# Designing an antibody against a methionine sulfoxide reductase

Our target is a protein from Roseobacteraceae annotated as a peptide methionine sulfoxide reductase, and the sequence may cover just one domain. The site is a patch of strands and loops that mixes hydrophobic and charged side chains.

Target: MAAFQALPAGTHIGKYQGARYVFSKTSFANGKSWKLVAEQLDGPDYISLNLYALQDRTVIRPCEMSLSKVCDFILGLRPEPEDQ

Starting antibody Fv: VH: DVQLQESGPSLVKPSQTLSLTCSVTGDSITSNYWSWIRKFPGNRLEYMGYVDADGGTTYNPSLKSRISITRDTSKNQYYLDLNSVTTEDTATYYCANGHLSYWGQGTLVTVSA VL: DIVLTQSPATLSVTPGNSVSLSCRASQSIASFLHWYQQKSHESPRLLIKYVKYSLSGIPSRFSGSGSGTDFTLSINSVETEDFGMYFCQQSDQDIATFGGGTKLEIK

Folding the sequences together gives this model.
Amino acid sequence: MAAFQALPAGTHIGKYQGARYVFSKTSFANGKSWKLVAEQLDGPDYISLNLYALQDRTVIRPCEMSLSKVCDFILGLRPEPEDQ
Amino acid sequence: DVQLQESGPSLVKPSQTLSLTCSVTGDSITSNYWSWIRKFPGNRLEYMGYVDADGGTTYNPSLKSRISITRDTSKNQYYLDLNSVTTEDTATYYCANGHLSYWGQGTLVTVSA
Amino acid sequence: DIVLTQSPATLSVTPGNSVSLSCRASQSIASFLHWYQQKSHESPRLLIKYVKYSLSGIPSRFSGSGSGTDFTLSINSVETEDFGMYFCQQSDQDIATFGGGTKLEIK
Repeated sequence: MAAFQALPAGTHIGKYQGARYVFSKTSFANGKSWKLVAEQLDGPDYISLNLYALQDRTVIRPCEMSLSKVCDFILGLRPEPEDQ
Repeated sequence: DVQLQESGPSLVKPSQTLSLTCSVTGDSITSNYWSWIRKFPGNRLEYMGYVDADGGTTYNPSLKSRISITRDTSKNQYYLDLNSVTTEDTATYYCANGHLSYWGQGTLVTVSA
Repeated sequence: DIVLTQSPATLSVTPGNSVSLSCRASQSIASFLHWYQQKSHESPRLLIKYVKYSLSGIPSRFSGSGSGTDFTLSINSVETEDFGMYFCQQSDQDIATFGGGTKLEIK
């Protein structure tokens, strides 16, 4: 929910449970829907989900994996800051 | 690290079922999704389909009802069955993880009378 | 279906020179474009994920660029070990598709 909204759009590097991931957050349907895909850079892990913003709630639809996996990833993913 | 290896017969007769096994080490097949890909003579690659973490399957429409991907989680293996093969199914068959970062060595299957 | 068109089909180059390989998608695939190398008698080797993120162990002479429909794999100062086939692959749909490949060969 709020954690997903805080993720930057586009393709970025982040950390989850001590591992680096490339993730891509893209919008569709005029910003009402989102897709998040992430892949572990040095390992086998893969995350895919769609997020739908409805009038009164947000719905997460995992792709090819469990809801708990994608929710845990969203909550634990920490995007790496760019140079300051 | 994740390793995949294909096994099965290298020669199959037309109209029979092509059956292959992928043995996975270094990861559990229930933690992600797993794919079959083939490379035809002439270097054309075709993504055949996958089995996901819950055992659900998604197949390339070009293969329609001929393809079946199954798994045995106790052996950490997943399988390809391609029914009613013709000589046009002659290809090198690869297993790979679903997002194609780890590939098996490939196995050439020839369909010939 | 998303069609990936790779050009040229064959690229002849003298070692030490630089080349660019093109991949064009029939519709936007954002940044869901990946590059593979395949040498004779080997499995495809993933080089670059999501346009520009190289895997561990990939030489720095390989780089990727592009977005939307037009993507490029660049190889600076080609070495003899780089000759072989190069494929692009899209992951914007559940069923991936591959380009037809570019053969990189010695001039």

H: and L: mark the antibody's heavy and light chains, and residues without a prefix belong to the target. Numbering runs sequentially along each chain. Every structure and outcome here is a computed prediction, with no assay behind it. We compare each mutant with the best design so far, the template.

## 1. H:His99

Glutamine in place of H:His99, in CDR-H3, is predicted to stabilize the complex greatly. Both side chains pack against Glu39 and Tyr46, so the contacts hardly explain the gain, though a flexible amide may fit this polar spot better than a ring. Elsewhere, L:Lys49 now touches Leu41, while H:Asp52 and H:Asp54 come near the like-charged Glu64. This mutant becomes the template.

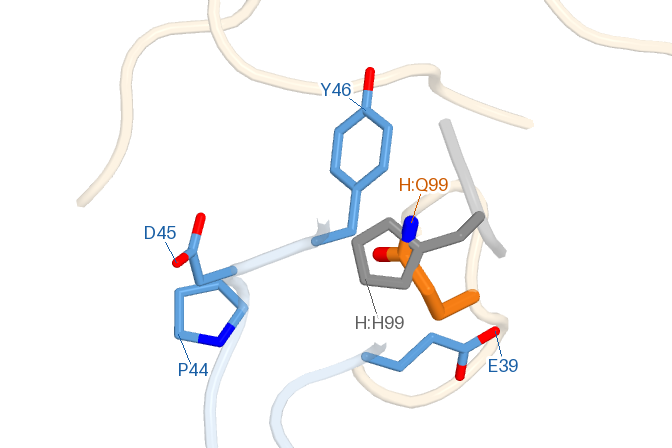
Glutamine in place of H:His99 near Glu39 and Tyr46, with the old side chain gray, the new one orange and target residues blue. Each close-up shows one of several predicted models, with close polar atoms joined by dashes; the discussion ignores those that don't recur across predictions.

## 2. L:Leu55

With arginine in place of L:Leu55, in CDR-L2, the design ranks better. Leucine packs against Leu41, whereas arginine hydrogen-bonds to its backbone, plausibly anchoring that acidic loop. H:Asp52 also gains packing with Glu64. We carry the arginine forward.

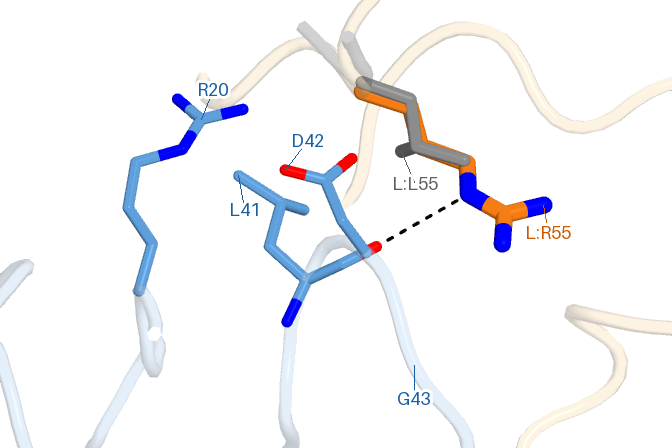
Arginine in place of L:Leu55, beside Arg20, Leu41 and Asp42.

## 3. L:Arg55

Serine in place of L:Arg55 is predicted to be strongly deleterious. The mutant cannot be placed reliably on the target, so we have no new contacts to read. Serine is probably too short for either arginine's hydrogen bond or leucine's packing. Arginine stays.

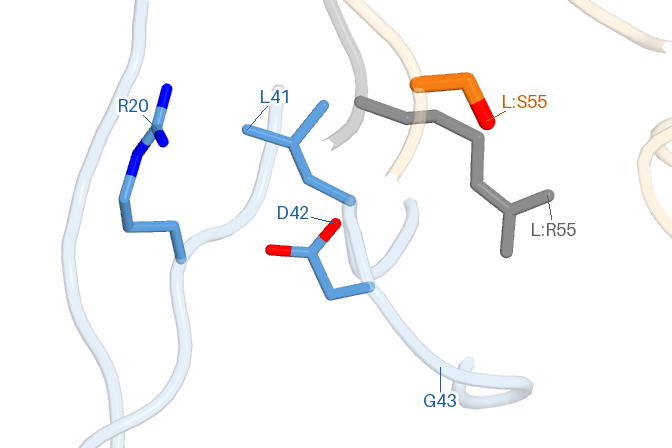
Serine in place of L:Arg55, beside Arg20, Leu41 and Asp42.

## 4. L:Ser31, L:Lys49 and L:Ser54

Histidine in place of L:Ser31, tryptophan in place of L:Lys49 and methionine in place of L:Ser54 together rank far worse. No dependable binding mode emerges. In the template, L:Ser31 grazes Thr11, the backbone of L:Ser54 bonds to Arg20, and the framework residue L:Lys49 forms a salt bridge with Glu39. Tryptophan cannot make that bridge, which is a likely cost, but we cannot separate the edits. None is kept.

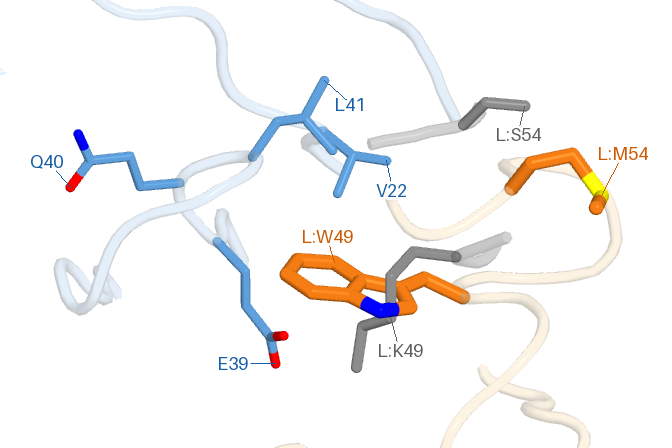
Tryptophan in place of L:Lys49 and methionine in place of L:Ser54, with Val22, Glu39 and Leu41.

## 5. L:Ser54

Isoleucine in place of L:Ser54 is predicted to be neutral. The hydrogen bond to Arg20 survives, as we would expect for one made by the backbone. Farther away, H:Asp52 loses its packing with Glu64. The template is unchanged.

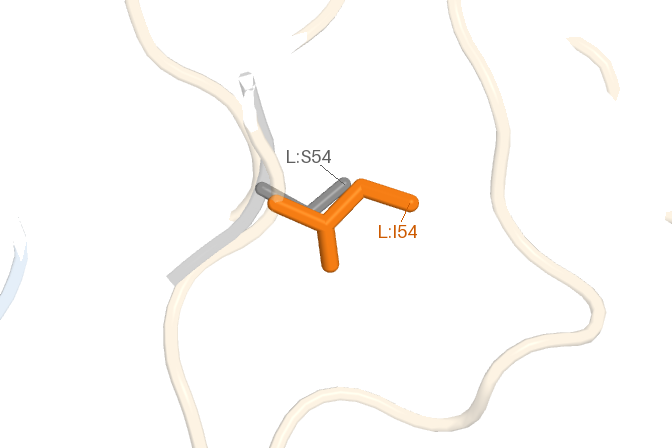
Isoleucine in place of L:Ser54, with no target residue close enough to draw.

## 6. L:Ser56

Glycine in place of L:Ser56 ranks about the same as the template. Serine's side-chain hydrogen bonds to Arg20 and Asp42 disappear, while the backbone bond to Asp42 remains. Perhaps the hydroxyl gains little by trading water for these partners. We keep serine.

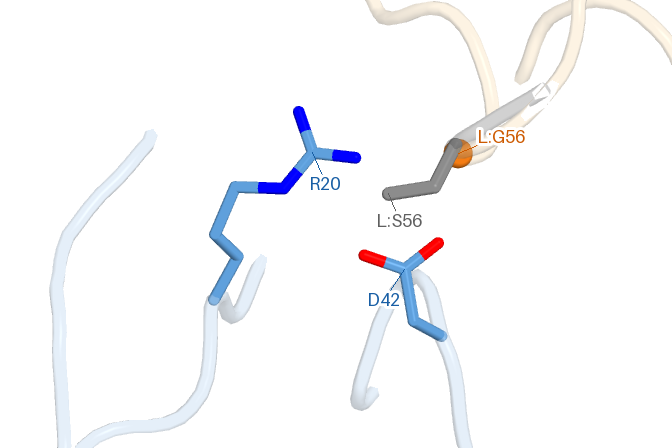
Glycine in place of L:Ser56, next to Arg20 and Asp42.

## 7. H:Asn32, H:Ala53 and L:Arg55

Isoleucine in place of H:Asn32, histidine in place of H:Ala53 and methionine in place of L:Arg55 are predicted to destabilize the complex severely. The mutant's position is uncertain. In the template, H:Asn32 bonds to the Pro44 backbone and packs on Tyr46, while H:Ala53 only brushes Tyr46 and Glu64. Isoleucine and methionine cannot replace the side-chain bonds to the Pro44 and Leu41 backbones, and histidine adds bulk. Any of these could matter, and all are dropped.

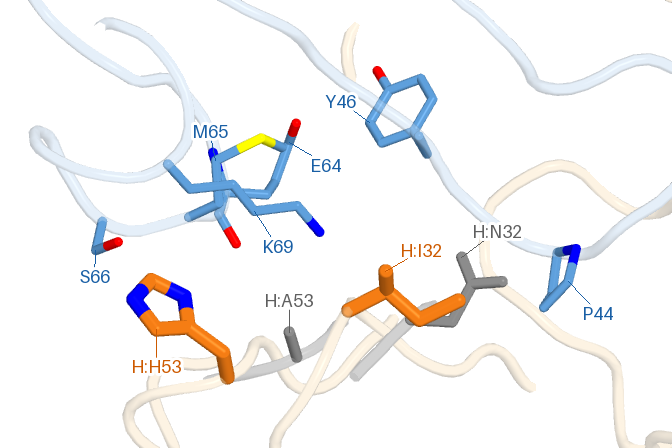
Histidine in place of H:Ala53 and isoleucine in place of H:Asn32, near Pro44, Tyr46 and Glu64.

## 8. L:Ser31, L:Tyr50 and L:Tyr53

Next come phenylalanine in place of L:Ser31, leucine in place of L:Tyr50 and isoleucine in place of L:Tyr53, and the mutant ranks far worse. It has no trustworthy pose. In the template, the CDR-L2 tyrosines cover the strands: L:Tyr50 packs on Thr11, Val22 and Glu39, and L:Tyr53 on His12, Ile13 and Val22. They also hydrogen-bond to Glu39 and Glu82, respectively. Aliphatic replacements may sacrifice both coverage and polarity, though no edit is isolated. The template stands.

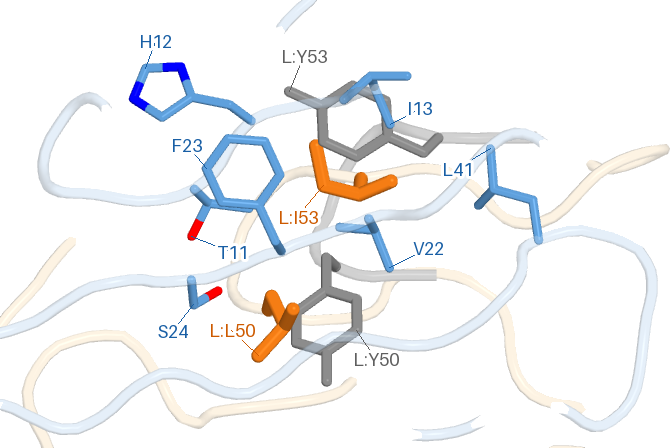
Isoleucine in place of L:Tyr53 and leucine in place of L:Tyr50, against Thr11, Ile13 and Val22.

## 9. L:Tyr50

Valine in place of L:Tyr50 is predicted to be highly deleterious. It still packs on Thr11 and Val22 but loses both the packing and the hydrogen bond with Glu39. L:Lys49 picks up packing there, apparently without compensating. It is tempting to blame the lost bond, but valine also changes size, shape and polarity. Tyrosine stays.

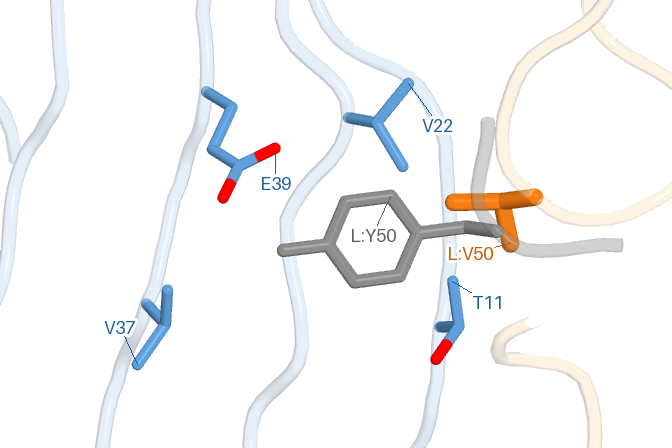
Valine in place of L:Tyr50, with Thr11, Val22 and Glu39.

## 10. H:Tyr33, L:Tyr50 and L:Ser54

Lysine in place of H:Tyr33, aspartate in place of L:Tyr50 and isoleucine in place of L:Ser54 are together predicted to stabilize the complex. In CDR-H1, tyrosine's packing on Tyr46 gives way to a lysine that just skims Tyr46 and Glu64. Its charge may ease the repulsion between Glu64 and the nearby heavy-chain aspartates. L:Ile54 keeps the backbone bond to Arg20, and L:Lys49 and L:Arg55 gain packing on Glu39 and Leu41, respectively.

Notice that aspartate, like valine, touches Thr11 and Val22 and loses Glu39. So that hydrogen bond is dispensable in this setting, and the contacts do not explain the different outcomes. We cannot credit any single edit, and all three enter the template.

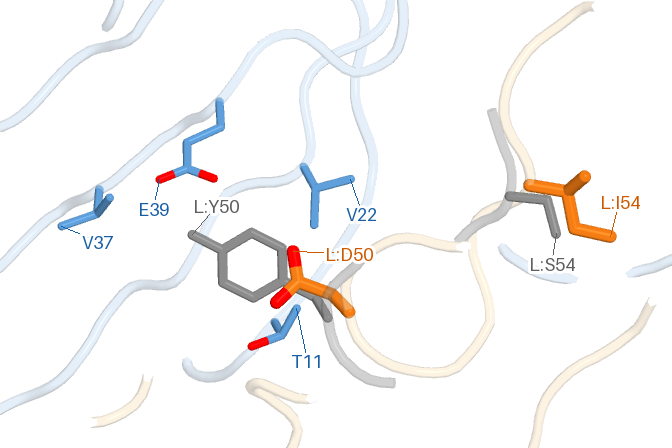
Aspartate in place of L:Tyr50 and isoleucine in place of L:Ser54, with Thr11, Val22 and Glu39.

## 11. H:Asp52

Tyrosine in place of H:Asp52, in CDR-H2, ranks worse. It removes a like-charge pairing with Glu64 and still packs there, but H:Asp54 loses its own contact with that residue. The ring may disturb the loop's fit by more than the charge relief is worth. Aspartate remains.

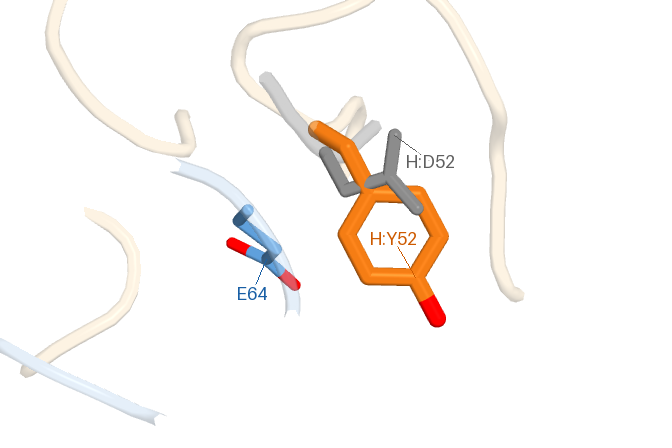
Tyrosine in place of H:Asp52, beside Glu64.

## 12. H:Tyr102

Tryptophan in place of H:Tyr102, in CDR-H3, is predicted to be deleterious. Tyrosine rests on Gly43 and Pro44, while tryptophan touches only Gly43, and L:Asp50 now lies close to the like-charged Glu39. Aromatic rings pack well against proline, so losing that contact is a plausible cost. We retain tyrosine.

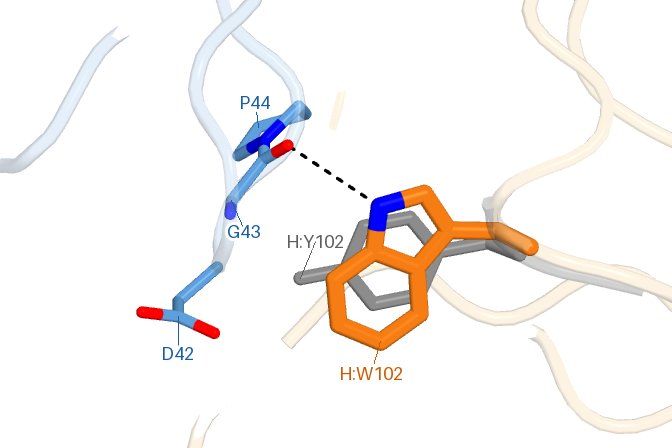
Tryptophan in place of H:Tyr102, by Asp42, Gly43 and Pro44.

## 13. H:Ala53

Tryptophan in place of H:Ala53, in CDR-H2, is predicted to destabilize the complex sharply. Where alanine scarcely makes contact, tryptophan packs on Tyr46, Cys63 and Glu64 and hydrogen-bonds to Glu64. But look at its neighbors: H:Asn32 loses its packing on Tyr46, both H:Asp52 and H:Asp54 lose theirs on Glu64, and H:Asp54 is left near that negative charge. The ring seems to act as a wedge. Alanine stays.

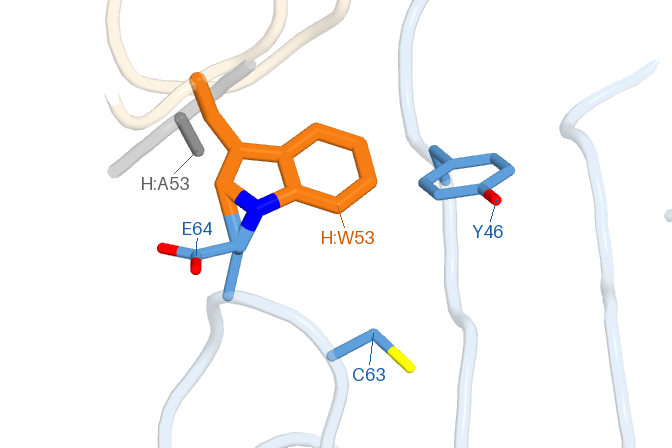
Tryptophan in place of H:Ala53, among Tyr46, Cys63 and Glu64.

## 14. H:Lys33, L:Tyr53 and L:Ser56

With isoleucine in place of H:Lys33, asparagine in place of L:Tyr53 and glutamine in place of L:Ser56, the mutant ranks far worse. Its placement is unreliable. By now L:Tyr53 spans His12, Ile13, Val22, Leu41 and Glu82, a surface asparagine is unlikely to cover. The charge near Glu64 also goes, and glutamine may crowd Arg20 and Asp42. The causes are entangled, and we keep the template.

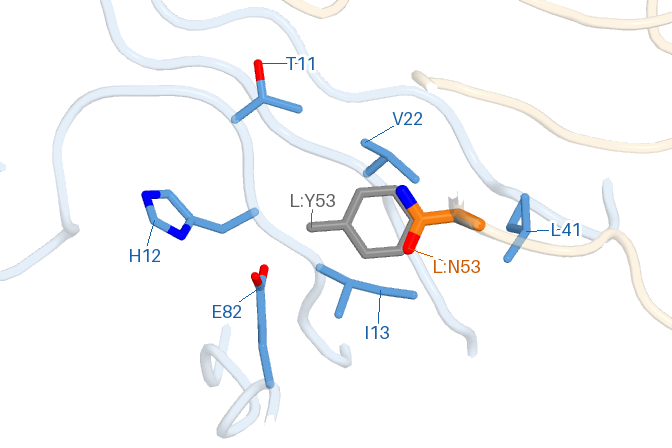
Asparagine in place of L:Tyr53, laid onto the template's pose, with Ile13, Val22, Leu41 and Glu82.

## 15. H:Lys33

Threonine in place of H:Lys33 is predicted to be strongly deleterious. No credible pose is found, and lysine's faint contacts with Tyr46 and Glu64 cannot explain so large a loss. Threonine may fail because it offers neither lysine's charge nor the original tyrosine's packing. Lysine is retained.

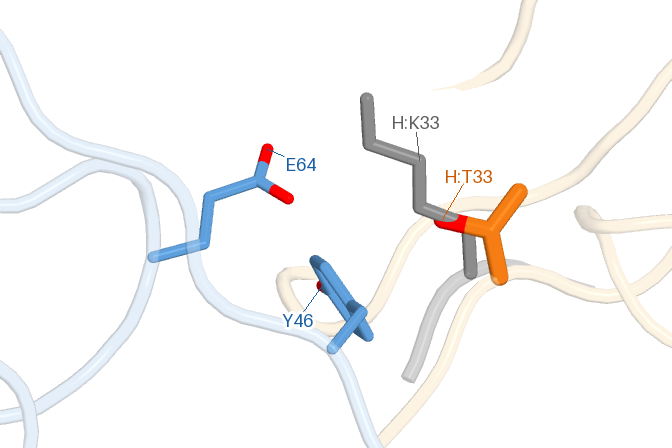
Threonine in place of H:Lys33, near Tyr46 and Glu64.

## What this target wants

The best design is mutant 10, carrying H:Lys33, H:Gln99, L:Asp50, L:Ile54 and L:Arg55. It ranks far better than the start, and its predicted interface is moderately confident.

Final design: VH: DVQLQESGPSLVKPSQTLSLTCSVTGDSITSNKWSWIRKFPGNRLEYMGYVDADGGTTYNPSLKSRISITRDTSKNQYYLDLNSVTTEDTATYYCANGQLSYWGQGTLVTVSA VL: DIVLTQSPATLSVTPGNSVSLSCRASQSIASFLHWYQQKSHESPRLLIKDVKYIRSGIPSRFSGSGSGTDFTLSINSVETEDFGMYFCQQSDQDIATFGGGTKLEIK

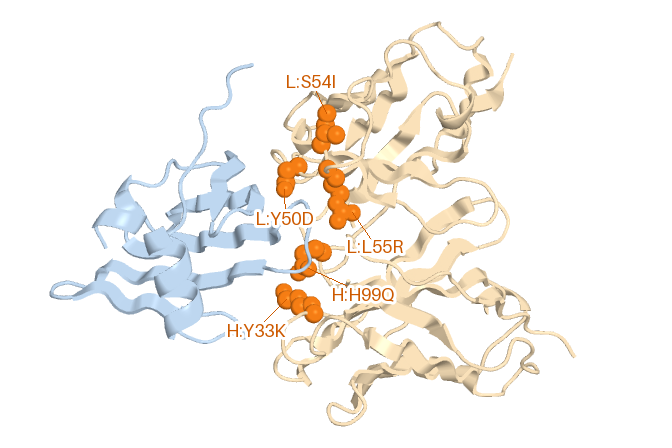
The whole final complex, with the target pale blue, the antibody pale orange and side chains that differ from the start as orange spheres.

On the heavy chain, the predictions favor glutamine at H:99 against Glu39 and Tyr46, tyrosine at H:102 against Pro44, and lysine over threonine at H:33. Near Glu64 they prefer compact H:Asp52 and H:Ala53 to aromatic rings.

On the light chain, they favor a long hydrogen-bond donor, arginine, at L:55 for the Leu41 backbone. L:54 and L:56 bond through their backbones and tolerate isoleucine and glycine, respectively. L:50 accepts tyrosine, or aspartate alongside H:Lys33 and L:Ile54.

The models also support keeping the salt bridge of L:Lys49, the broad ring of L:Tyr53 and the bond from H:Asn32 to Pro44, although these residues are only changed in combination. They disfavor short side chains at H:33 and L:55, valine at L:50, and bulk that gains contacts at its neighbors' expense.